The target was the double-stranded RNA-binding (DRBM) domain of Ribonuclease 3-like protein 2 from Arabidopsis thaliana. The site covered a set of beta strands and part of a neighboring helix, where exposed hydrophobic side chains lie among charged ones.

Target sequence: EPIVTLDDLQKQPQPVSMLFKLCHKHKKRIDIKNWKDGNVSIAVIYLDDELLASGRAENKDIARLIAAKEALRKLSE

The binder was an antibody Fv, which began as: VH: EVQLVQSGAEVKKPGSSVKVSCKASGYNFKIYLIHWVRQAPGQGLEWIGEIVSFKDRTKYNQKFKDRATLTVDKSTSTAYMELSSLRSEDTAVYYCARAFLEDGSYRMDVWGQGTLVTVSS VL: DIQMTQSPSSVSASVGDRVTITCKASQSVYNVLAWYQQKPGKSPKLLIYKAGNLESGVPSRFSDSGSGTDFTLTISSLQPEDFATYFCQQERSYPFTFGGGTKVEIK

Folding the sequences together gives this model.
């Protein structure tokens, strides 16, 4: 059973919160690191220390959103 | 300016090891991955493996898994590729490249200048 | 491993010509394909990533098409600086694999 189902994807108004909830439910450790590279904000998501997804945007919250959406999509596969 | 500067050419005997360095500058080393790719003379490109700079997590092409070791030194922003039990068919130019995983693509956008490793008896 | 087959192995063309290079994957790589340019004695240069995305600073005469198993790189009007070898690369599955390359020669 995948950590993220198609039903979960359809119900994701808050992707970052959803990602944390589903990973905790399945006893998986999720870690989001935030960095800057010049004027660009970067979010990188690790699942049990494996690189899962990343996002880049001028705004930190948008970078985290992009990364979280990609992470949820990958976990549904 | 983003740069990856590799160590100089090496000539090695069969059965020995080589360690190629790749010093990064001009960007935050921890954010990006480092990939290693080689190119035998007159041939195409062959992926060796990758290392996540921040977590020291590696993935290897299975062809090299028993002989290749990828490491990083975050304090000097330097990646290393060590290849052991060298054979003549390991003669190649070895490249490092930084990568950023973005929407399923690793986007290897900056490459080092290459390091020629020659293995001869 | 996913085998990437490029054709032709070489092409000879004049400045201003339209050049098309093909790349075929042994199984679907979806759109997770990159194209590189390599000049003699130099490292590869990224042209296109995740099929359809032109890397910053790459001239607009470079474009690509395709998805799944069949991909093309097109140079709409060949320039003297485009003399090089071109490689495709899939990033869908480990190990990442490259096509054998296509050498573009200016007449």
């Amino acid at each position: 059973e995948p950590i993220v189902t198609l039903d979960d994807l359809q119900k994701q108004p808050q992707p970052v919160s959803m990602l944390f909830k589903l990973c905790h439910k399945h006893k998986k450790r999720i870690d989001i690191k935030n960095w800057k590279d010049g004027n660009v904000s970067i979010a990188v998501i690790y699942l049990d220390d494996e690189l899962l997804a990343s996002g880049r945007a001028e705004n930190k919250d948008i970078a985290r959103l992009i990364a979280a959406k990609e992470a949820l999509r990958k976990l549904s596969e | 300016e983003v740069q990856l500067v590799q160590s100089g050419a090496e000539v090695k005997k069969p059965g020995s090891s080589v360690k190629v360095s790749c010093k990064a500058s001009g960007y935050n080393f921890k954010i990006y991955l480092i990939h290693w790719v080689r190119q035998a003379p007159g041939q195409g490109l062959e992926w060796i493996g990758e290392i996540v700079s921040f977590k020291d997590r590696t993935k290897y092409n299975q062809k090299f898994k028993d002989r290749a070791t990828l490491t990083v030194d975050k304090s000097t922003s330097t990646a290393y590729m060590e290849l052991s039990s060298l054979r003549s068919e390991d003669t190649a130019v070895y490249y490092c490249a930084r990568a950023f995983l973005e929407d399923g693509s690793y986007r290897m956008d900056v490459w080092g200048q290459g390091t020629l490793v020659t293995v001869s008896s | 491993d996913i085998q990437m087959t490029q054709s032709p192995s070489s092409v000879s063309a004049s400045v201003g010509d339209r050049v098309t290079i093909t790349c075929k994957a042994s199984q679907s790589v979806y759109n997770v394909l990159a194209w590189y340019q390599q000049k003699p004695g130099k490292s590869p240069k990224l042209l296109i990533y995740k099929a359809g995305n032109l890397e910053s600073g790459v001239p607009s005469r470079f474009s690509d098409s395709g998805s799944g198993t069949d991909f093309t790189l097109t140079i709409s009007s060949l320039q003297p600086e485009d003399f090089a070898t071109y490689f495709c690369q899939q990033e869908r599955s480990y190990p990442f694999t490259f096509g054998g390359g296509t050498k573009v020669e200016i007449k």

Residues are numbered sequentially along each chain, without an antibody numbering scheme, and binder residues are marked VH or VL. All structures and outcomes described here were computed, and none was measured in an experiment.

## Trial 1: VH G104F

VH G104, in CDR-H3, made a backbone hydrogen bond to E70 on the target's helix. Were the starting design to take on phenylalanine here, the predicted result would be a loss of binding.

The variant could not be placed on the target with confidence, so its contacts offered no explanation. The loop may have had trouble accommodating a large ring in this particular design. Glycine stayed.

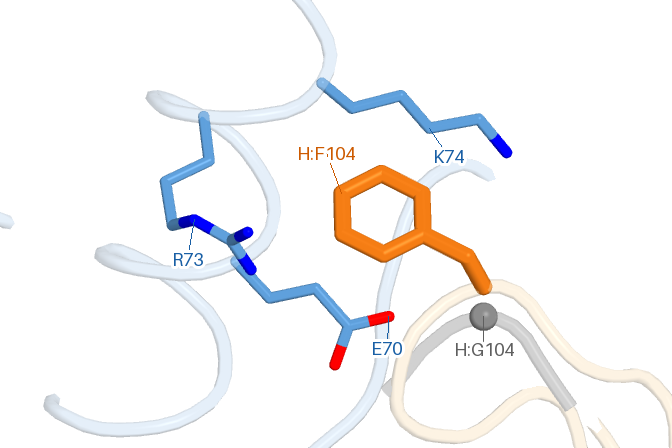
VH G104F, with the old residue in gray, the new one in orange, and target E70, R73 and K74 in blue. In every panel, a dashed line is a polar contact in that particular model; a bond that most other predictions lack is treated as absent in the text.

## Trial 2: VH E102M

VH E102, also in CDR-H3, formed a salt bridge with target R56. Under a substitution to methionine, the predicted affinity moved sharply downward.

No reliable bound arrangement emerged. Methionine has a similar reach to glutamate but no charge, so losing the salt bridge was the likely cost. The positive VH R107 also lay near target R56, and the glutamate may have helped offset their repulsion.

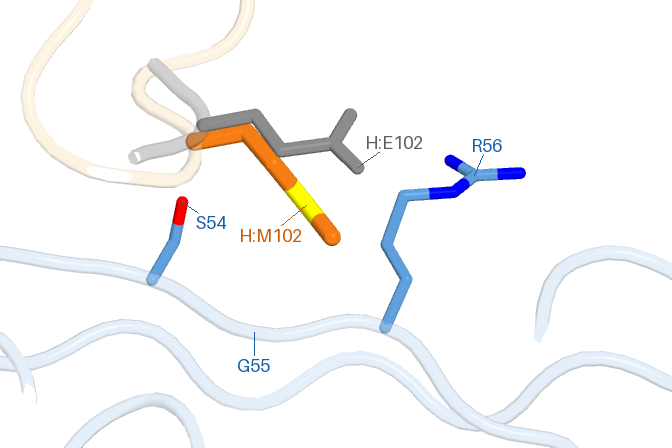
VH E102M beside target S54, G55 and R56.

## Trial 3: VH I31W

In CDR-H1, VH I31 rested against target W35 and I42, a hydrophobic patch on the strands. With tryptophan in its place, modelled binding was far weaker than for the working design, which was still the starting sequence.

The complex was too uncertain to show new contacts. Tryptophan is hydrophobic too, so the trouble was probably shape: its broad double ring may not have fitted where isoleucine did.

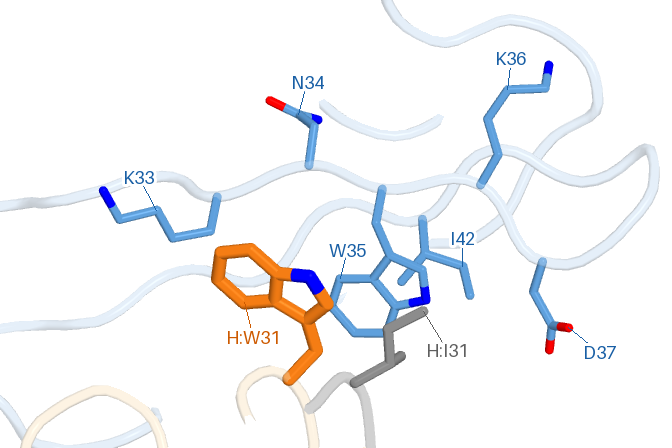
VH I31W with target I42 and the stretch from K33 to D37.

## Trial 4: VH L101Q

VH L101 in CDR-H3 laid its side chain on target L51, while its backbone hydrogen-bonded to target S54. With glutamine there, the design ranked far below the working design in predicted binding.

Its position on the target was left unresolved. Glutamine can in principle make the same backbone bond, which points to the side chain as the cause. A polar amide is likely a poor partner for the target's leucine.

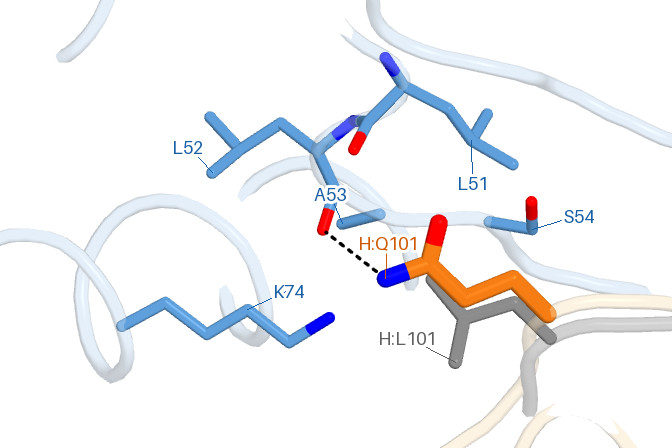
VH L101Q near target L51, L52, A53, S54 and K74.

## Trial 5: VH F100K

The ring of VH F100, in CDR-H3, lay across target I42, S54 and R56. Lysine, when placed at this position, appeared in the prediction to be highly unfavorable to binding.

There was no trustworthy structure to inspect. The substitution removed a flat hydrophobic surface and would have brought a positive charge toward target R56, and either could have hurt.

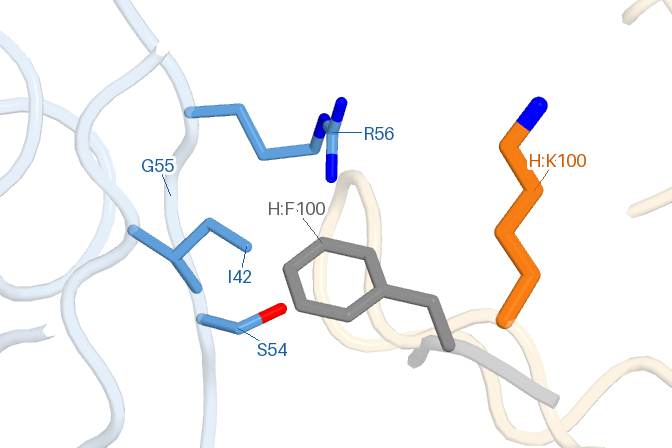
VH F100K with target I42, S54, G55 and R56.

## Trial 6: VH F100P

This trial replaced the same ring, seated on target I42, S54 and R56, with proline. Were the binder to adopt it, the expected result would be a large loss of binding.

Again the bound geometry was uncertain. Proline is uncharged, so repulsion could not explain both results at this position. The simplest shared cause was loss of the ring's packing, with proline perhaps also bending the loop. The starting sequence remained the working design.

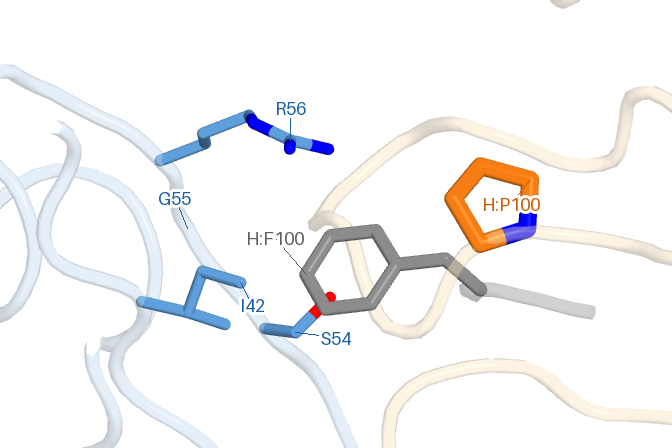
VH F100P alongside target I42, S54, G55 and R56.

## Trial 7: VH R57K

VH R57, in CDR-H2, lay against target D49 and E50 and formed salt bridges with them. Under a change to lysine, the computed affinity moved upward, and VH R57K entered the working design.

The lysine kept a salt bridge to target E50 but gave up the arginine's other contacts, and VH V52 lost its contact with target Y46. These losses do not explain the gain. Possibly a smaller positive group sat more comfortably at this acidic edge.

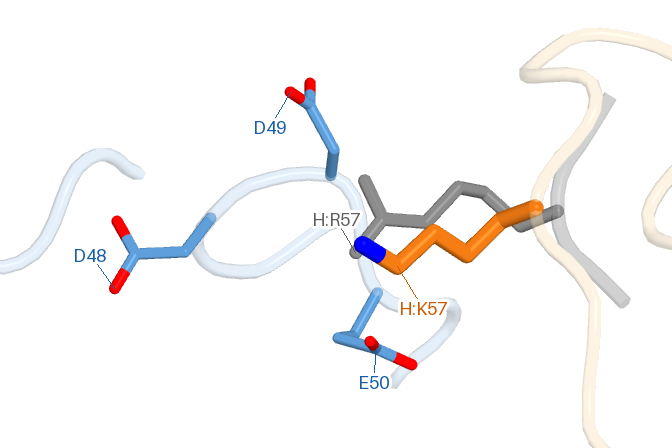
VH R57K next to target D48, D49 and E50.

## Trial 8: VH K30L

VH K30, in CDR-H1, only grazed target W35. With leucine in place, predicted binding was stronger than for the working design, so VH K30L was carried forward alongside VH R57K.

The leucine made light contact with target W35 and Y46. A nonpolar side chain plausibly suited these aromatic neighbors better than a charged one that prefers water, although such faint contacts give only a partial explanation.

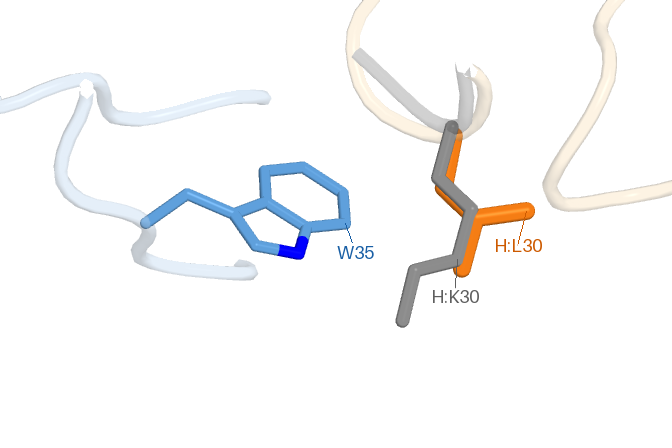
VH K30L beside target W35.

## Trial 9: VH D103N

VH D103, in CDR-H3, held its negative charge close to that of target E70. With the neutral asparagine instead, the design ranked alongside the working design in predicted binding, and the substitution was not kept.

The asparagine just brushed target E70. Removing a like-charge pairing brought no evident benefit, which suggests that the repulsion was mild, perhaps screened by water.

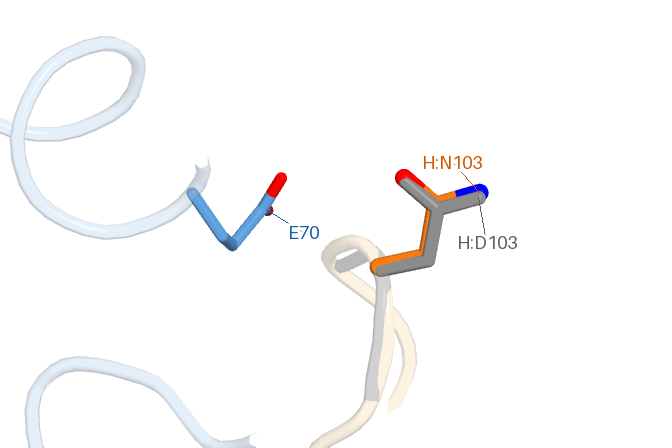
VH D103N near target E70.

## Trial 10: VH E102Y

VH E102 still formed its salt bridge with target R56. Tyrosine, when put there in the working design, was predicted to be very unfavorable to binding.

The variant had no dependable placement on the target. An aromatic ring can stack against arginine, but that possibility apparently did not make up for the missing negative charge.

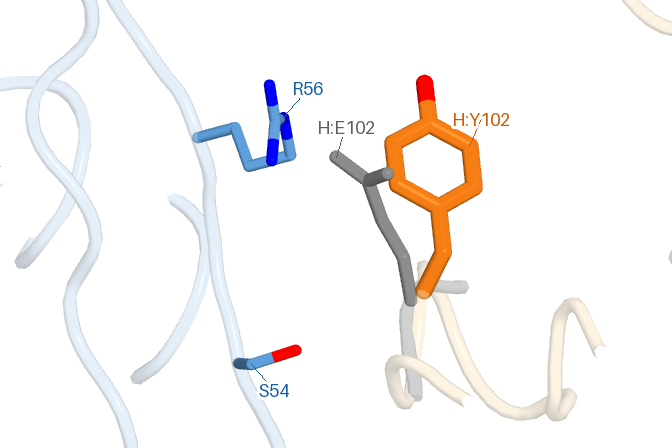
VH E102Y with target S54 and R56.

## Trial 11: VH E102G

Glycine removed the side chain that paired VH E102 with target R56 altogether. Were the binder to take on this substitution, the computed result would be a steep loss of binding.

New contacts could not be assigned reliably. Glycine may have loosened the loop, but since small and large replacements both fared badly, the lost salt bridge was a likelier common cause than crowding.

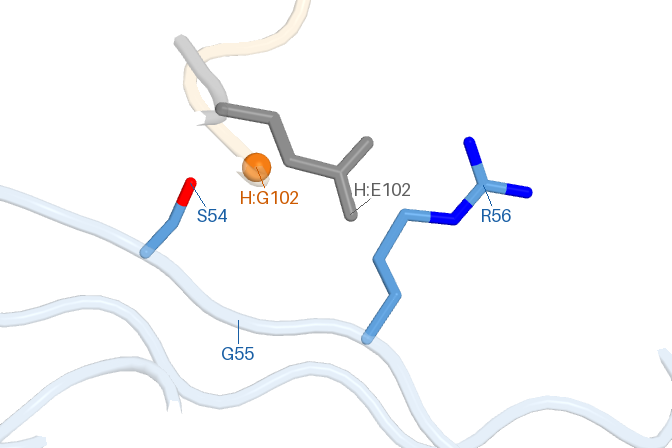
VH E102G near target S54, G55 and R56.

## Trial 12: VH E102M

Methionine again replaced the glutamate paired with target R56, now in a design carrying VH K30L + R57K. Under this substitution, the modelled affinity moved downward, and glutamate was retained.

This time the contacts could be read. Methionine leaned on target R56 without a salt bridge, and VH V52 lost a contact with target L51. The drop was less severe than in trial 2, but touching the arginine still seemed a poor exchange for matching its charge.

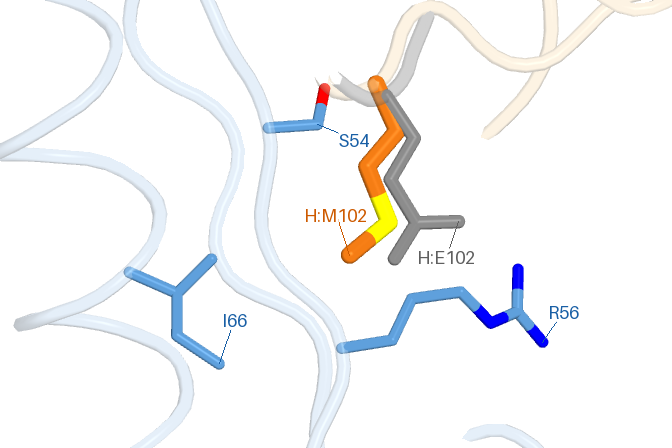
VH E102M with target S54, R56 and I66.

## Trial 13: VH I31P

VH I31, which sat on target W35 and I42, was changed to proline. With this substitution in place, computed binding was stronger than for the working design, which became VH K30L + I31P + R57K.

Proline preserved the packing against target W35 and I42. Nearby, VH N28 gained a hydrogen bond to the backbone of target K36, used its own backbone to bond to target D37, and settled against that residue. Meanwhile VH K55 lost its salt bridge to target D31.

Proline restricts the backbone, and it may have held CDR-H1 in a shape that brought VH N28 to the target. Unlike tryptophan, it was also compact.

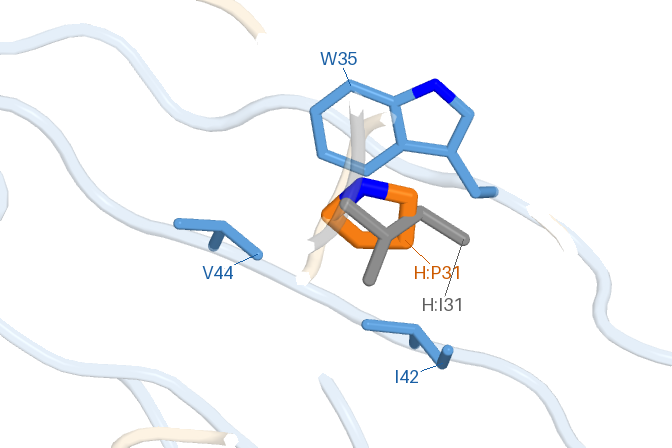
VH I31P beside target W35, I42 and V44.

## Trial 14: VH G104F

Phenylalanine was tried at VH G104 in the updated working design, where the glycine backbone still bonded to target E70. With it, the variant ranked level with the working design in predicted binding, so glycine stayed.

The ring lay against target E70, R73 and K74 on the helix, and the backbone hydrogen bond was gone. The new packing may have roughly repaid that loss. The same substitution had been unfavorable in trial 1, suggesting that its cost depended on the rest of the interface.

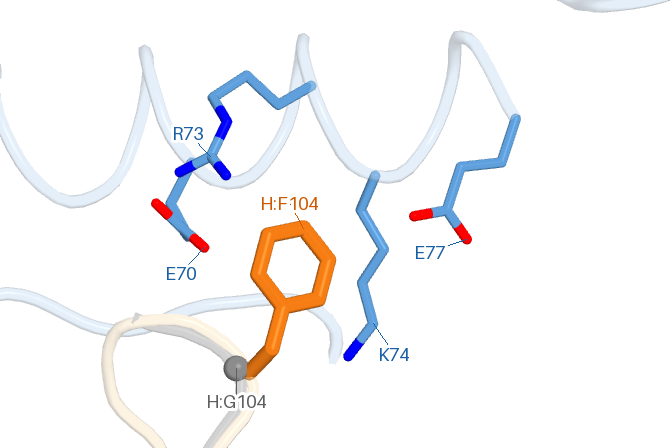
VH G104F alongside target E70, R73, K74 and E77.

## Trial 15: VH D103R

Arginine reversed the charge of VH D103, which sat near the negative target E70. In the prediction, this substitution seemed inconsequential for binding, and it was not carried forward.

The arginine made only glancing contact with target E70 and formed no salt bridge. Negative, neutral and positive side chains all fared about equally here, so this side chain probably contributed little.

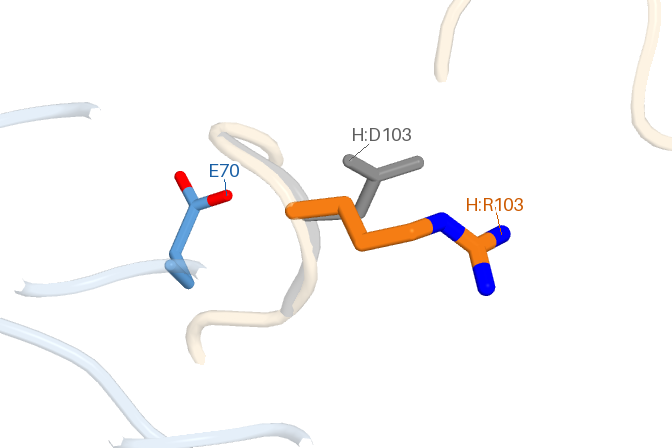
VH D103R next to target E70.

## The resulting design

The best design overall carried VH K30L + I31P + R57K, with VL unchanged. Its predicted binding was far better than that of the starting design, and its interface was modelled with confidence.

Final sequence: VH: EVQLVQSGAEVKKPGSSVKVSCKASGYNFLPYLIHWVRQAPGQGLEWIGEIVSFKDKTKYNQKFKDRATLTVDKSTSTAYMELSSLRSEDTAVYYCARAFLEDGSYRMDVWGQGTLVTVSS VL: DIQMTQSPSSVSASVGDRVTITCKASQSVYNVLAWYQQKPGKSPKLLIYKAGNLESGVPSRFSDSGSGTDFTLTISSLQPEDFATYFCQQERSYPFTFGGGTKVEIK

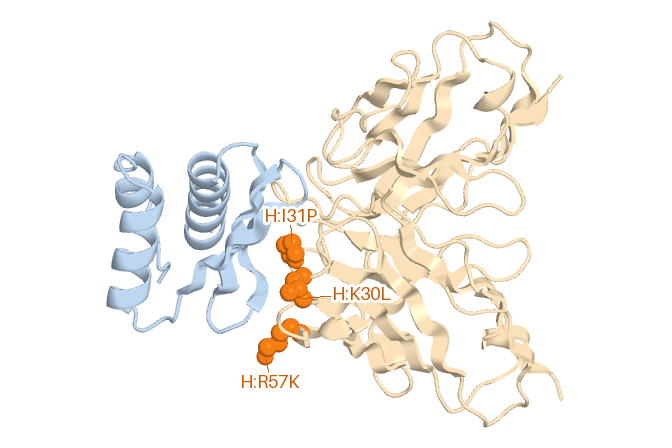
The whole final complex, with the target in pale blue, the binder in pale orange and the side chains that differ from the start as orange spheres.

## What this target wants

The predictions favored a binder whose VH loops covered the hydrophobic face of the strands. In CDR-H3, that meant an aromatic ring at VH 100 over target I42 and S54 to R56, a nonpolar side chain at VH 101 on target L51, and a negative charge at VH 102 facing target R56. VH F54 also lay on target K33, W35 and Y46, though it was never varied.

Around target W35, the predictions favored leucine at VH 30 and a compact proline at VH 31, accompanied by hydrogen bonds from VH N28. At the acidic edge they preferred lysine to arginine at VH 57, although in the final model that lysine simply rested on target D49 without a salt bridge.

Changing the charge at VH 103 or adding a ring at VH 104 brought no predicted gain near the helix. The substitutions to avoid, according to the predictions, were those that put a bulky ring at VH 31, removed the ring at VH 100, made VH 101 polar or took the charge from VH 102.